Engineer: The target is a tautomerase enzyme from Xanthomonadales: MPFTRVAIPAGTPQMQKASIARAVHAAMVATIAIPEDDFFQLLSEYQPGDFHFDRSFLGHLRSDQMVVVQITLRRGRSDAMKRNLYENITLHLGRAADIRPEDVFIYLVENDFSDWSVGGGRMSMEIQMQAGSNVRAA

The starting nanobody, numbered sequentially along its chain, is: QVQLQESGGGLVEAGGSLRLSCLGSGLNFGNMAFGWFRQAPGKEREFVASIESGGGSTNYADSVKGRFTISRDNAKNTVYLQMSSLKPEDTAVYYCAGLDLEDRYVWGQGTQVTVSS

Structure prediction before any mutation:
């Protein structure tokens, strides 16, 4: 189950925020095989003075409209799946939210199954493994 | 389709040892986390031990810590539970379970472990 953080410029219209969130999630569903209702995103706004970045790193010319997408997910997806994820996030953001490809900054944080507690102070892996049969676990 | 099959159960005296095996068949065994669970007659299924896909992190129920060891051999598509210092209260059907990166679960059929006093 991934957890996504999306940092966007302060003053982004509410409708565009909603489009950004849906675009990122749709790209993840399409490329890394997560369930559609597995939707955990935290949007945050940054002020112009609070984000410092290289305007041309690796030849990408960035504007003040940078969108940063950080995805924390369990390790084991292939490089091919990751390439497809990056391409689809960028495409969906362009189509649904009018975000330039050069303004999309993506990085992954990979962890393990035991690194999650999504509620109750319980290790989520233990709950998920108990719930995976027709046994009444949730 | 991933399938799990447990083996190595049987009758053993208290203080004895057994090694359970869980053989997986299908895709992406190495990308799955695995666990052992047990169910005694008339009781709910309970967690025993788990191992992450990388093999580096293991977790144990308090009742088995120091006595049971989970391990995996991805080249053989197998998860193991080494049980030692067995007690009558360890008597149960032991199940292997897997969780893939897509949150899909798979369970084995179980193997009986009986510990006589």
């Amino acid at each position: 189950m991934p957890f996504t953080r999306v940092a966007i410029p302060a003053g982004t219209p509410q409708m565009q925020k909603a489009s950004i969130a849906r675009a990122v999630h749709a790209a993840m569903v399409a490329t890394i095989a997560i369930p559609e209702d597995d939707f955990f995103q935290l949007l945050s706004e940054y002020q112009p003075g609070d984000f410092h970045f290289d305007r041309s790193f690796l030849g990408h010319l960035r504007s003040d409209q940078m969108v940063v997408v950080q995805i924390t997910l369990r390790r084991g997806r292939s490089d091919a799946m990751k390439r497809n994820l990056y391409e689809n996030i960028t495409l969906h953001l362009g189509r649904a939210a009018d975000i330039r490809p050069e303004d999309v900054f993506i990085y992954l944080v990979e962890n393990d199954f035991s690194d999650w507690s999504v509620g109750g102070g319980r290790m989520s892996m233990e709950i998920q493994m108990q719930a995976g049969s027709n046994v009444r676990a949730a | 389709q991933v399938q799990l099959q447990e083996s190595g159960g049987g009758l053993v005296e208290a203080g004895g040892s057994l090694r359970l095996s869980c053989l997986g068949s299908g895709l992406n065994f190495g990308n799955m986390a695995f666990g052992w669970f047990r169910q005694a007659p008339g009781k709910e299924r309970e967690f025993v031990a788990s191992i992450e896909s990388g093999g580096g992190s293991t977790n144990y129920a308090d009742s088995v810590k120091g006595r049971f060891t989970i391990s995996r051999d991805n080249a053989k598509n197998t998860v193991y539970l080494q049980m030692s210092s067995l007690k009558p209260e360890d008597t149960a059907v032991y199940y292997c379970a897997g969780l893939d990166l897509e949150d899909r679960y798979v369970w084995g059929q179980g193997t009986q472990v009986t510990v006589s006093s």

Analyst: All structures and binding changes here are computed predictions, not measurements.

Engineer: The binder's S57, in CDR2, hydrogen-bonds to the target's S114. Is the S57D mutant a better binder than the starting parent?

Analyst: No, it is predicted to be poorer, so the parent stays. It has no reliable pose, but the new carboxylate may be repelled by the target's nearby D112 and D115.

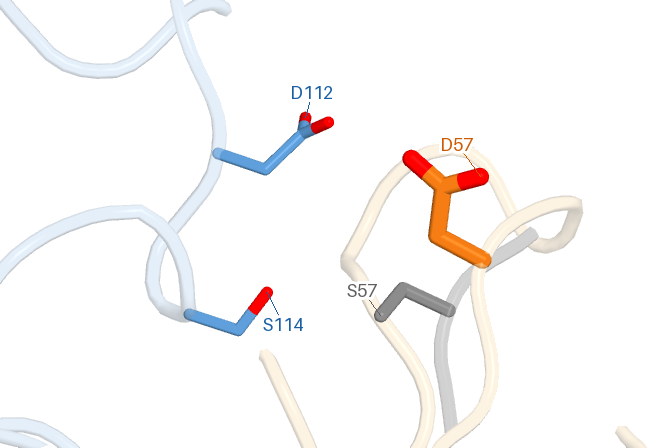
S57D is shown with target D112 and S114, with the old side chain gray, the new one orange and target residues blue. Here and below, any dashes link polar atoms that lie close in one sampled model; the discussion ignores those that don't recur across predictions.

Engineer: G35 in CDR1 grazes target M129, while in CDR2, S50 rests against target M125 and S53 brushes R75 and F113. Does G35L+S50N+S53R reduce affinity?

Analyst: Yes, predicted affinity drops, and the parent is kept. The new contacts are uncertain. All three replacements add bulk, so crowding is plausible, but none can be blamed individually.

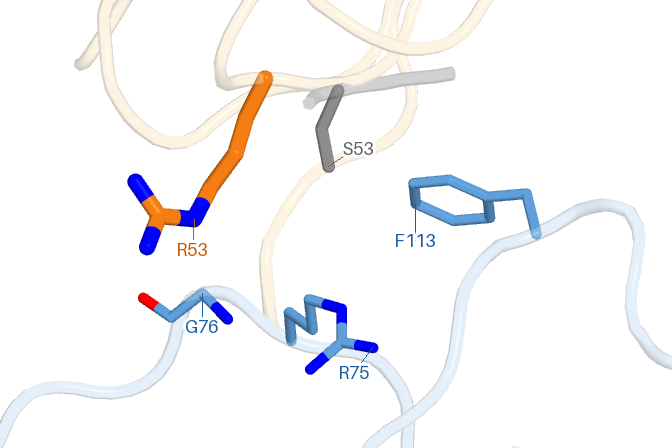
S53R is shown with target R75, G76 and F113.

Engineer: Take S53 alone, with its light touch on target R75 and F113. Briefly: S53P and binding?

Analyst: Essentially no predicted effect, so serine stays. Proline restricts the backbone, but the mutant's placement is too uncertain to explain the result.

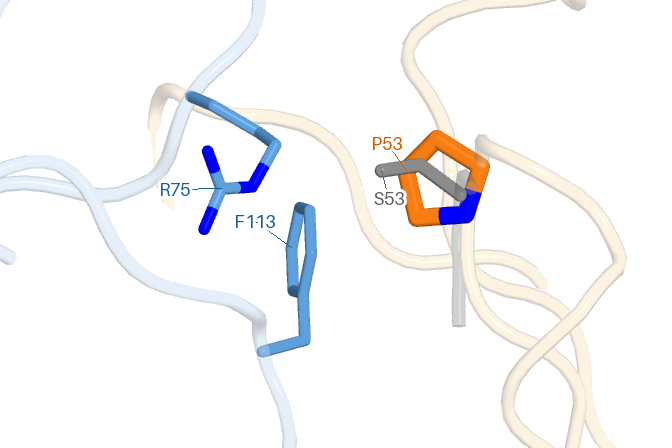
S53P is shown with target R75 and F113.

Engineer: The binder's G35 only just reaches target M129. What happens to affinity with G35W?

Analyst: Predicted affinity falls, and glycine remains. No dependable pose emerges. Glycine has no side chain, and the space beside it may be too small for an indole ring.

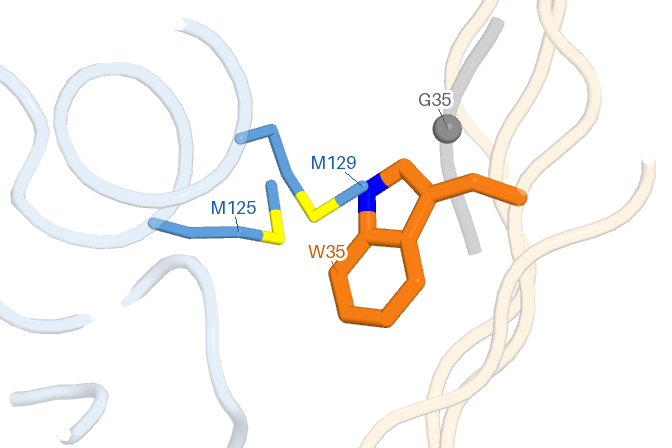
G35W appears with target M125 and M129.

Engineer: N31 in CDR1 lies against target G76, while the binder's G35 skims M129 and its S50 meets M125. Is N31Q+G35Q+S50V a better binder than the parent?

Analyst: No, it is modelled as poorer and is set aside. Its contacts are unresolved. It again puts a side chain at position 35, though either of the other replacements could also contribute.

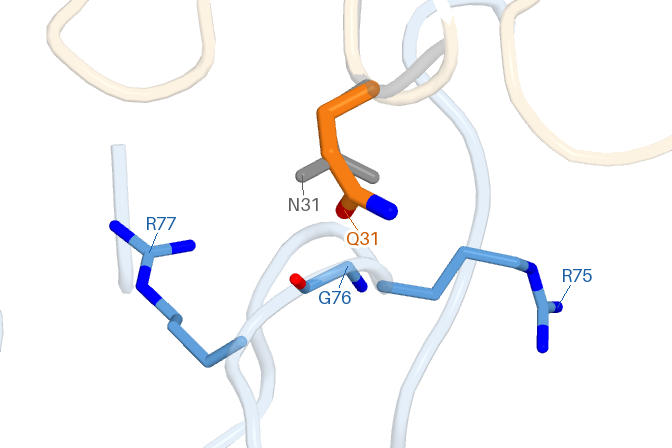
N31Q is laid onto the parent's pose beside target R75, G76 and R77.

Engineer: L99 in CDR3 sits against target F113 and Q128. Does L99W reduce affinity?

Analyst: Yes, it lowers the computed affinity, so leucine stays. There is no trustworthy pose to inspect, but a broad, rigid ring may not fit where the smaller leucine does.

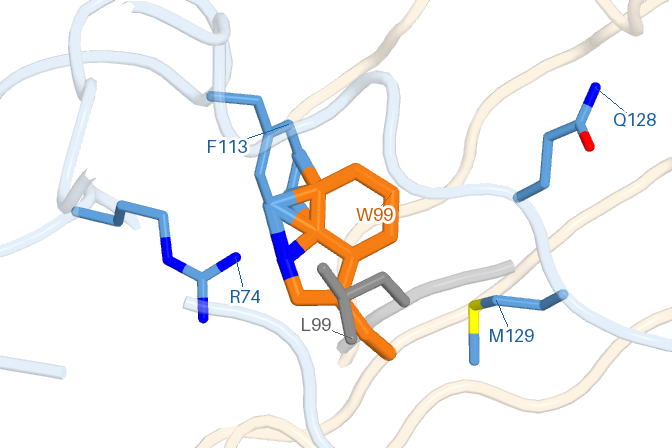
L99W is shown with target R74, F113, Q128 and M129.

Engineer: Back to the binder's G35, at the edge of target M129. Briefly: G35K and binding?

Analyst: It impairs predicted binding and is dropped. The geometry is uncertain, and burying a charge beside methionine could be costly. Since tryptophan also loses, as do the combinations with leucine or glutamine here, lack of room is the simpler inference.

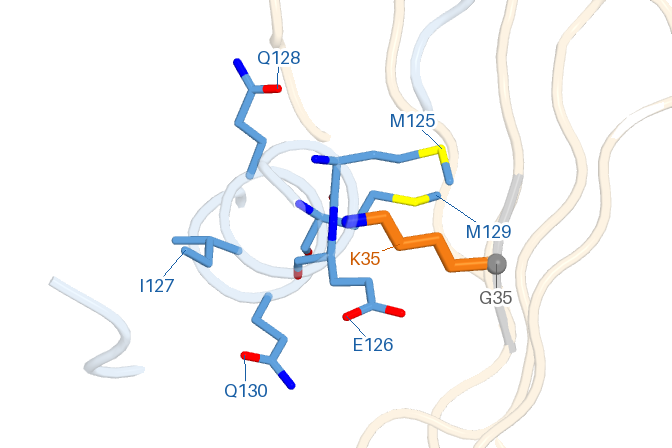
G35K is laid onto the parent's pose beside target residues M125 through Q130.

Engineer: What happens to affinity when L99Y replaces the leucine that meets target F113 and Q128?

Analyst: Affinity is expected to fall, so the parent stands. This mutant cannot be placed reliably either. With both aromatics losing, the site seems to prefer a compact aliphatic side chain.

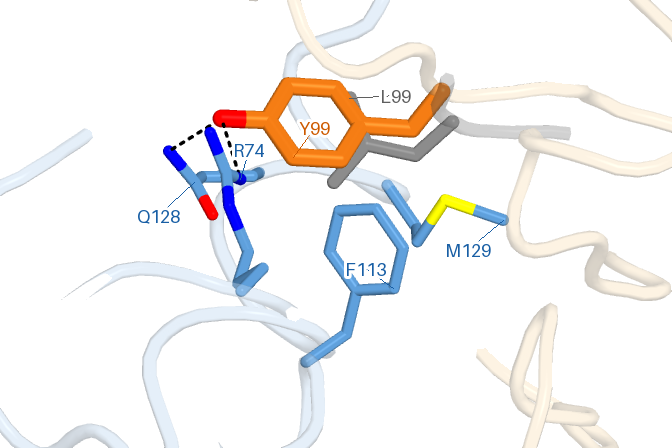
L99Y appears with target R74, F113, Q128 and M129.

Engineer: In CDR3, G98 grazes target M129. D103 forms a salt bridge with target R74 and a hydrogen bond with Q128, close to the like-charged D38. Y105 bonds to the target's Q128 backbone and lies against Q128, M129 and G132. Is G98L+D103Q+Y105R a better binder than the parent?

Analyst: No, the prediction is poorer binding, and none of the three is kept. Without a credible pose, added bulk at 98, lost charge at 103 and a lost ring at 105 are all possible causes.

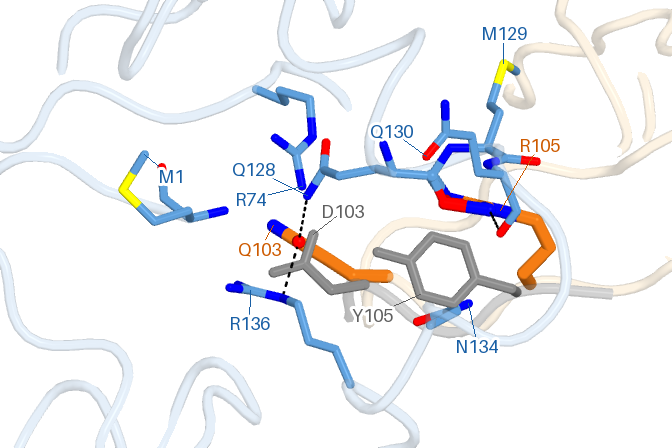
D103Q and Y105R are shown with target residues including M1, R74, Q128 and M129.

Engineer: The binder's S57 bonds to target S114, its D103 pairs with R74, and its Y105 covers Q128, M129 and G132. Does S57R+D103E+Y105P reduce affinity?

Analyst: No, it raises predicted affinity greatly, and this mutant becomes the parent. R57 keeps the bond to target S114 and adds salt bridges to D112 and D115. E103 gives up target R74, bonds to the M1 backbone and Q128, and lies against M1, P35 and the still like-charged D38. P105 rests on target M129 and G132.

Elsewhere, the binder's R45 gains a hydrogen bond to target S133, its E52 gains packing and a backbone bond with F113, and its N59 leaves M123. Matching arginine to an acidic patch probably helps, but the gain belongs to the three replacements together.

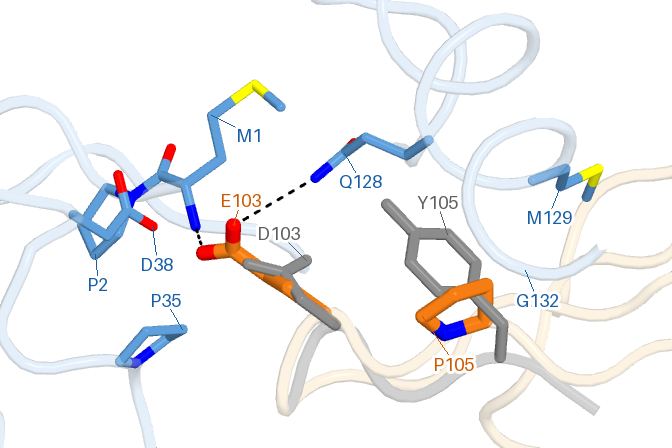
D103E and Y105P are shown with target M1, P2, P35, D38, Q128, M129 and G132.

Engineer: G54 in CDR2 has no consistent contact with the target. Briefly: G54I and binding?

Analyst: It improves modelled binding and joins the parent. I54 now leans on target R75. Arginine has a hydrocarbon stretch below its charged tip, which may give isoleucine a surface that glycine cannot reach.

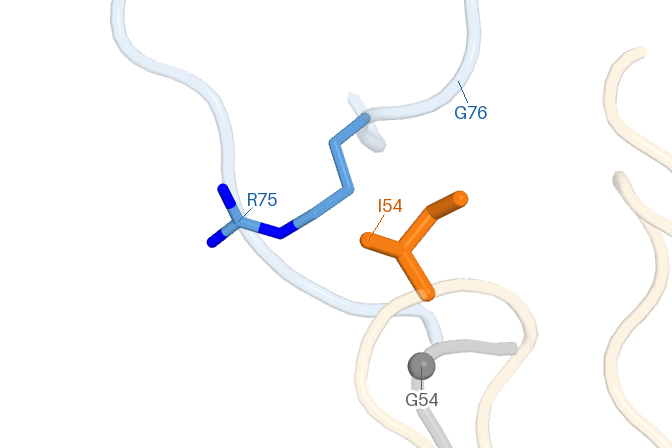
G54I appears with target R75 and G76.

Engineer: The binder's G98 makes only glancing contact with target M129. What happens to affinity with G98T?

Analyst: Predicted affinity falls sharply, so glycine stays. The new contacts cannot be established. Together with the earlier combination containing G98L, this suggests that the position has little room or needs glycine's backbone freedom.

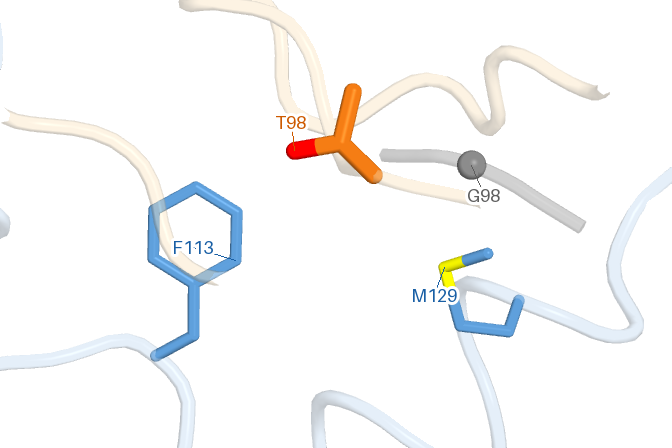
G98T is shown with target F113 and M129.

Engineer: The binder's E103 touches target M1 and bonds to its backbone, but sits near the negative D38. Is E103L a better binder than the parent?

Analyst: No, it is predicted to be far poorer, and glutamate is retained. The pose is uncertain, but leucine's side chain cannot hydrogen-bond. That loss may outweigh any relief from charge repulsion.

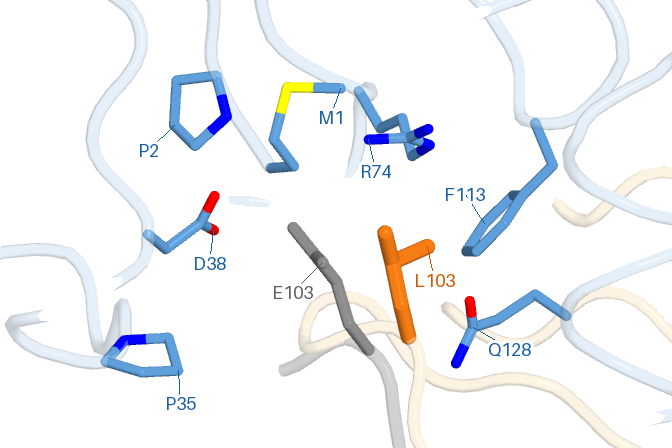
E103L is shown with target residues including M1, P35, D38 and Q128.

Engineer: The binder's R57 lies against target D112, forms salt bridges with D112 and D115, and bonds to S114. Does R57Y reduce affinity?

Analyst: Yes, computed affinity drops steeply, so arginine remains. Y57 merely brushes target S114, and both salt bridges vanish. The binder's W107 gains a bond to the target's M129 backbone, while its P105 loses touch with A131. As aspartate also loses at 57, positive charge is probably what this patch rewards.

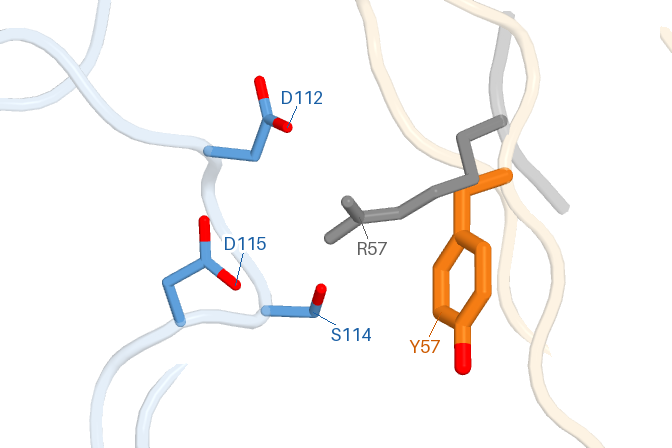
R57Y appears with target D112, S114 and D115.

Engineer: In the current parent, S53 still only skims target R75 and F113. Briefly: S53P and binding here?

Analyst: It improves predicted binding and is carried forward. P53 settles against target F113, and its ring may steady CDR2. The same replacement is neutral in the starting design, so its benefit seems to depend on the intervening changes, perhaps the neighboring I54 or R57.

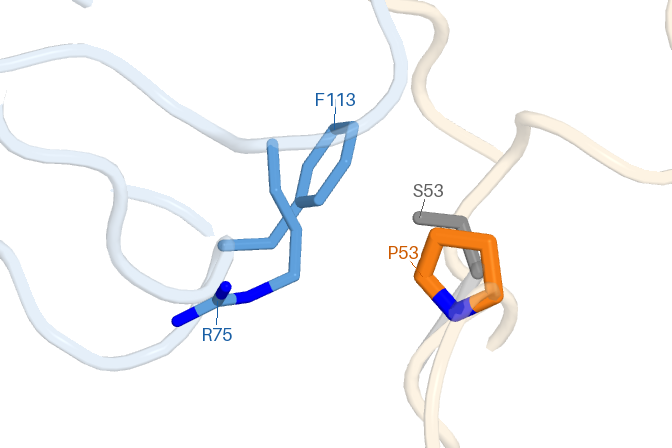
S53P is shown beside target R75 and F113.

Engineer: E52 in CDR2 contacts target F113 and the like-charged D112. It hydrogen-bonds to the backbones of F113 and S114, and to the S114 side chain. What happens to affinity with E52S?

Analyst: Expected affinity falls a long way, and glutamate stays. S52 hardly reaches target D112. The binder's R57 also loses its bond to target S114 and its P105 leaves A131, although W107 gains a bond to the M129 backbone. Serine is probably too short to sustain the hydrogen-bond network.

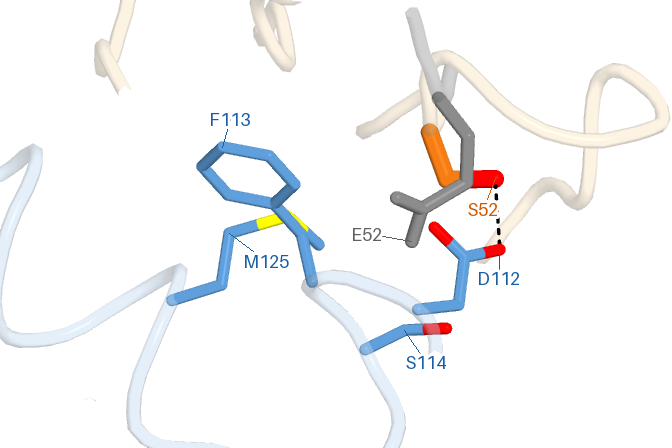
E52S is shown with target D112, F113, S114 and M125.

Engineer: Which design is best overall?

Analyst: The one carrying S53P+G54I+S57R+D103E+Y105P, which has a confidently modelled interface and is predicted to bind far better than the start: QVQLQESGGGLVEAGGSLRLSCLGSGLNFGNMAFGWFRQAPGKEREFVASIEPIGGRTNYADSVKGRFTISRDNAKNTVYLQMSSLKPEDTAVYYCAGLDLEERPVWGQGTQVTVSS

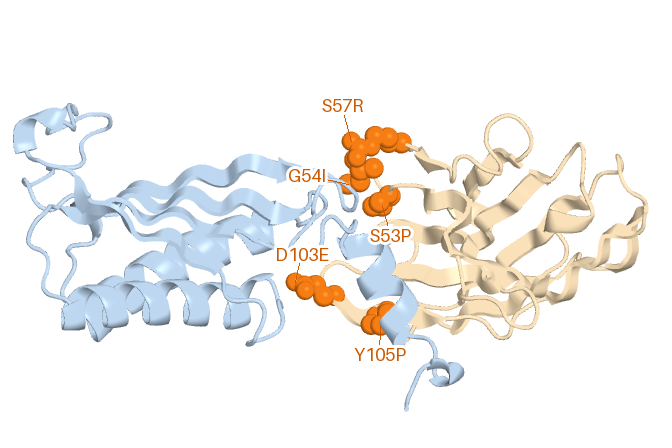
The final complex is shown with the target pale blue, the binder pale orange and side chains that differ from the start as orange spheres.

Engineer: What does this target want from a binder?

Analyst: The predictions favor a CDR2 that matches the target's D112 to D115 stretch: arginine at 57 for the acids, glutamate at 52 for hydrogen bonds and, in this setting, proline at 53 against F113. Isoleucine at 54 adds contact with target R75.

In CDR3, they favor leucine at 99 against target F113, M125, Q128 and M129, and glutamate at 103 reaching the M1 backbone. The binder's F37, P105 and W107 surround target M129, and its L101 meets R74, G76, R77 and F113, though no mutant isolates these four.

They disfavor replacing the glycines at 35 and 98, aromatics at 99, and aspartate or tyrosine at 57. They also disfavor serine at 52 and leucine at 103: both glutamates sit near target acids, yet their hydrogen bonds appear to be worth the repulsion.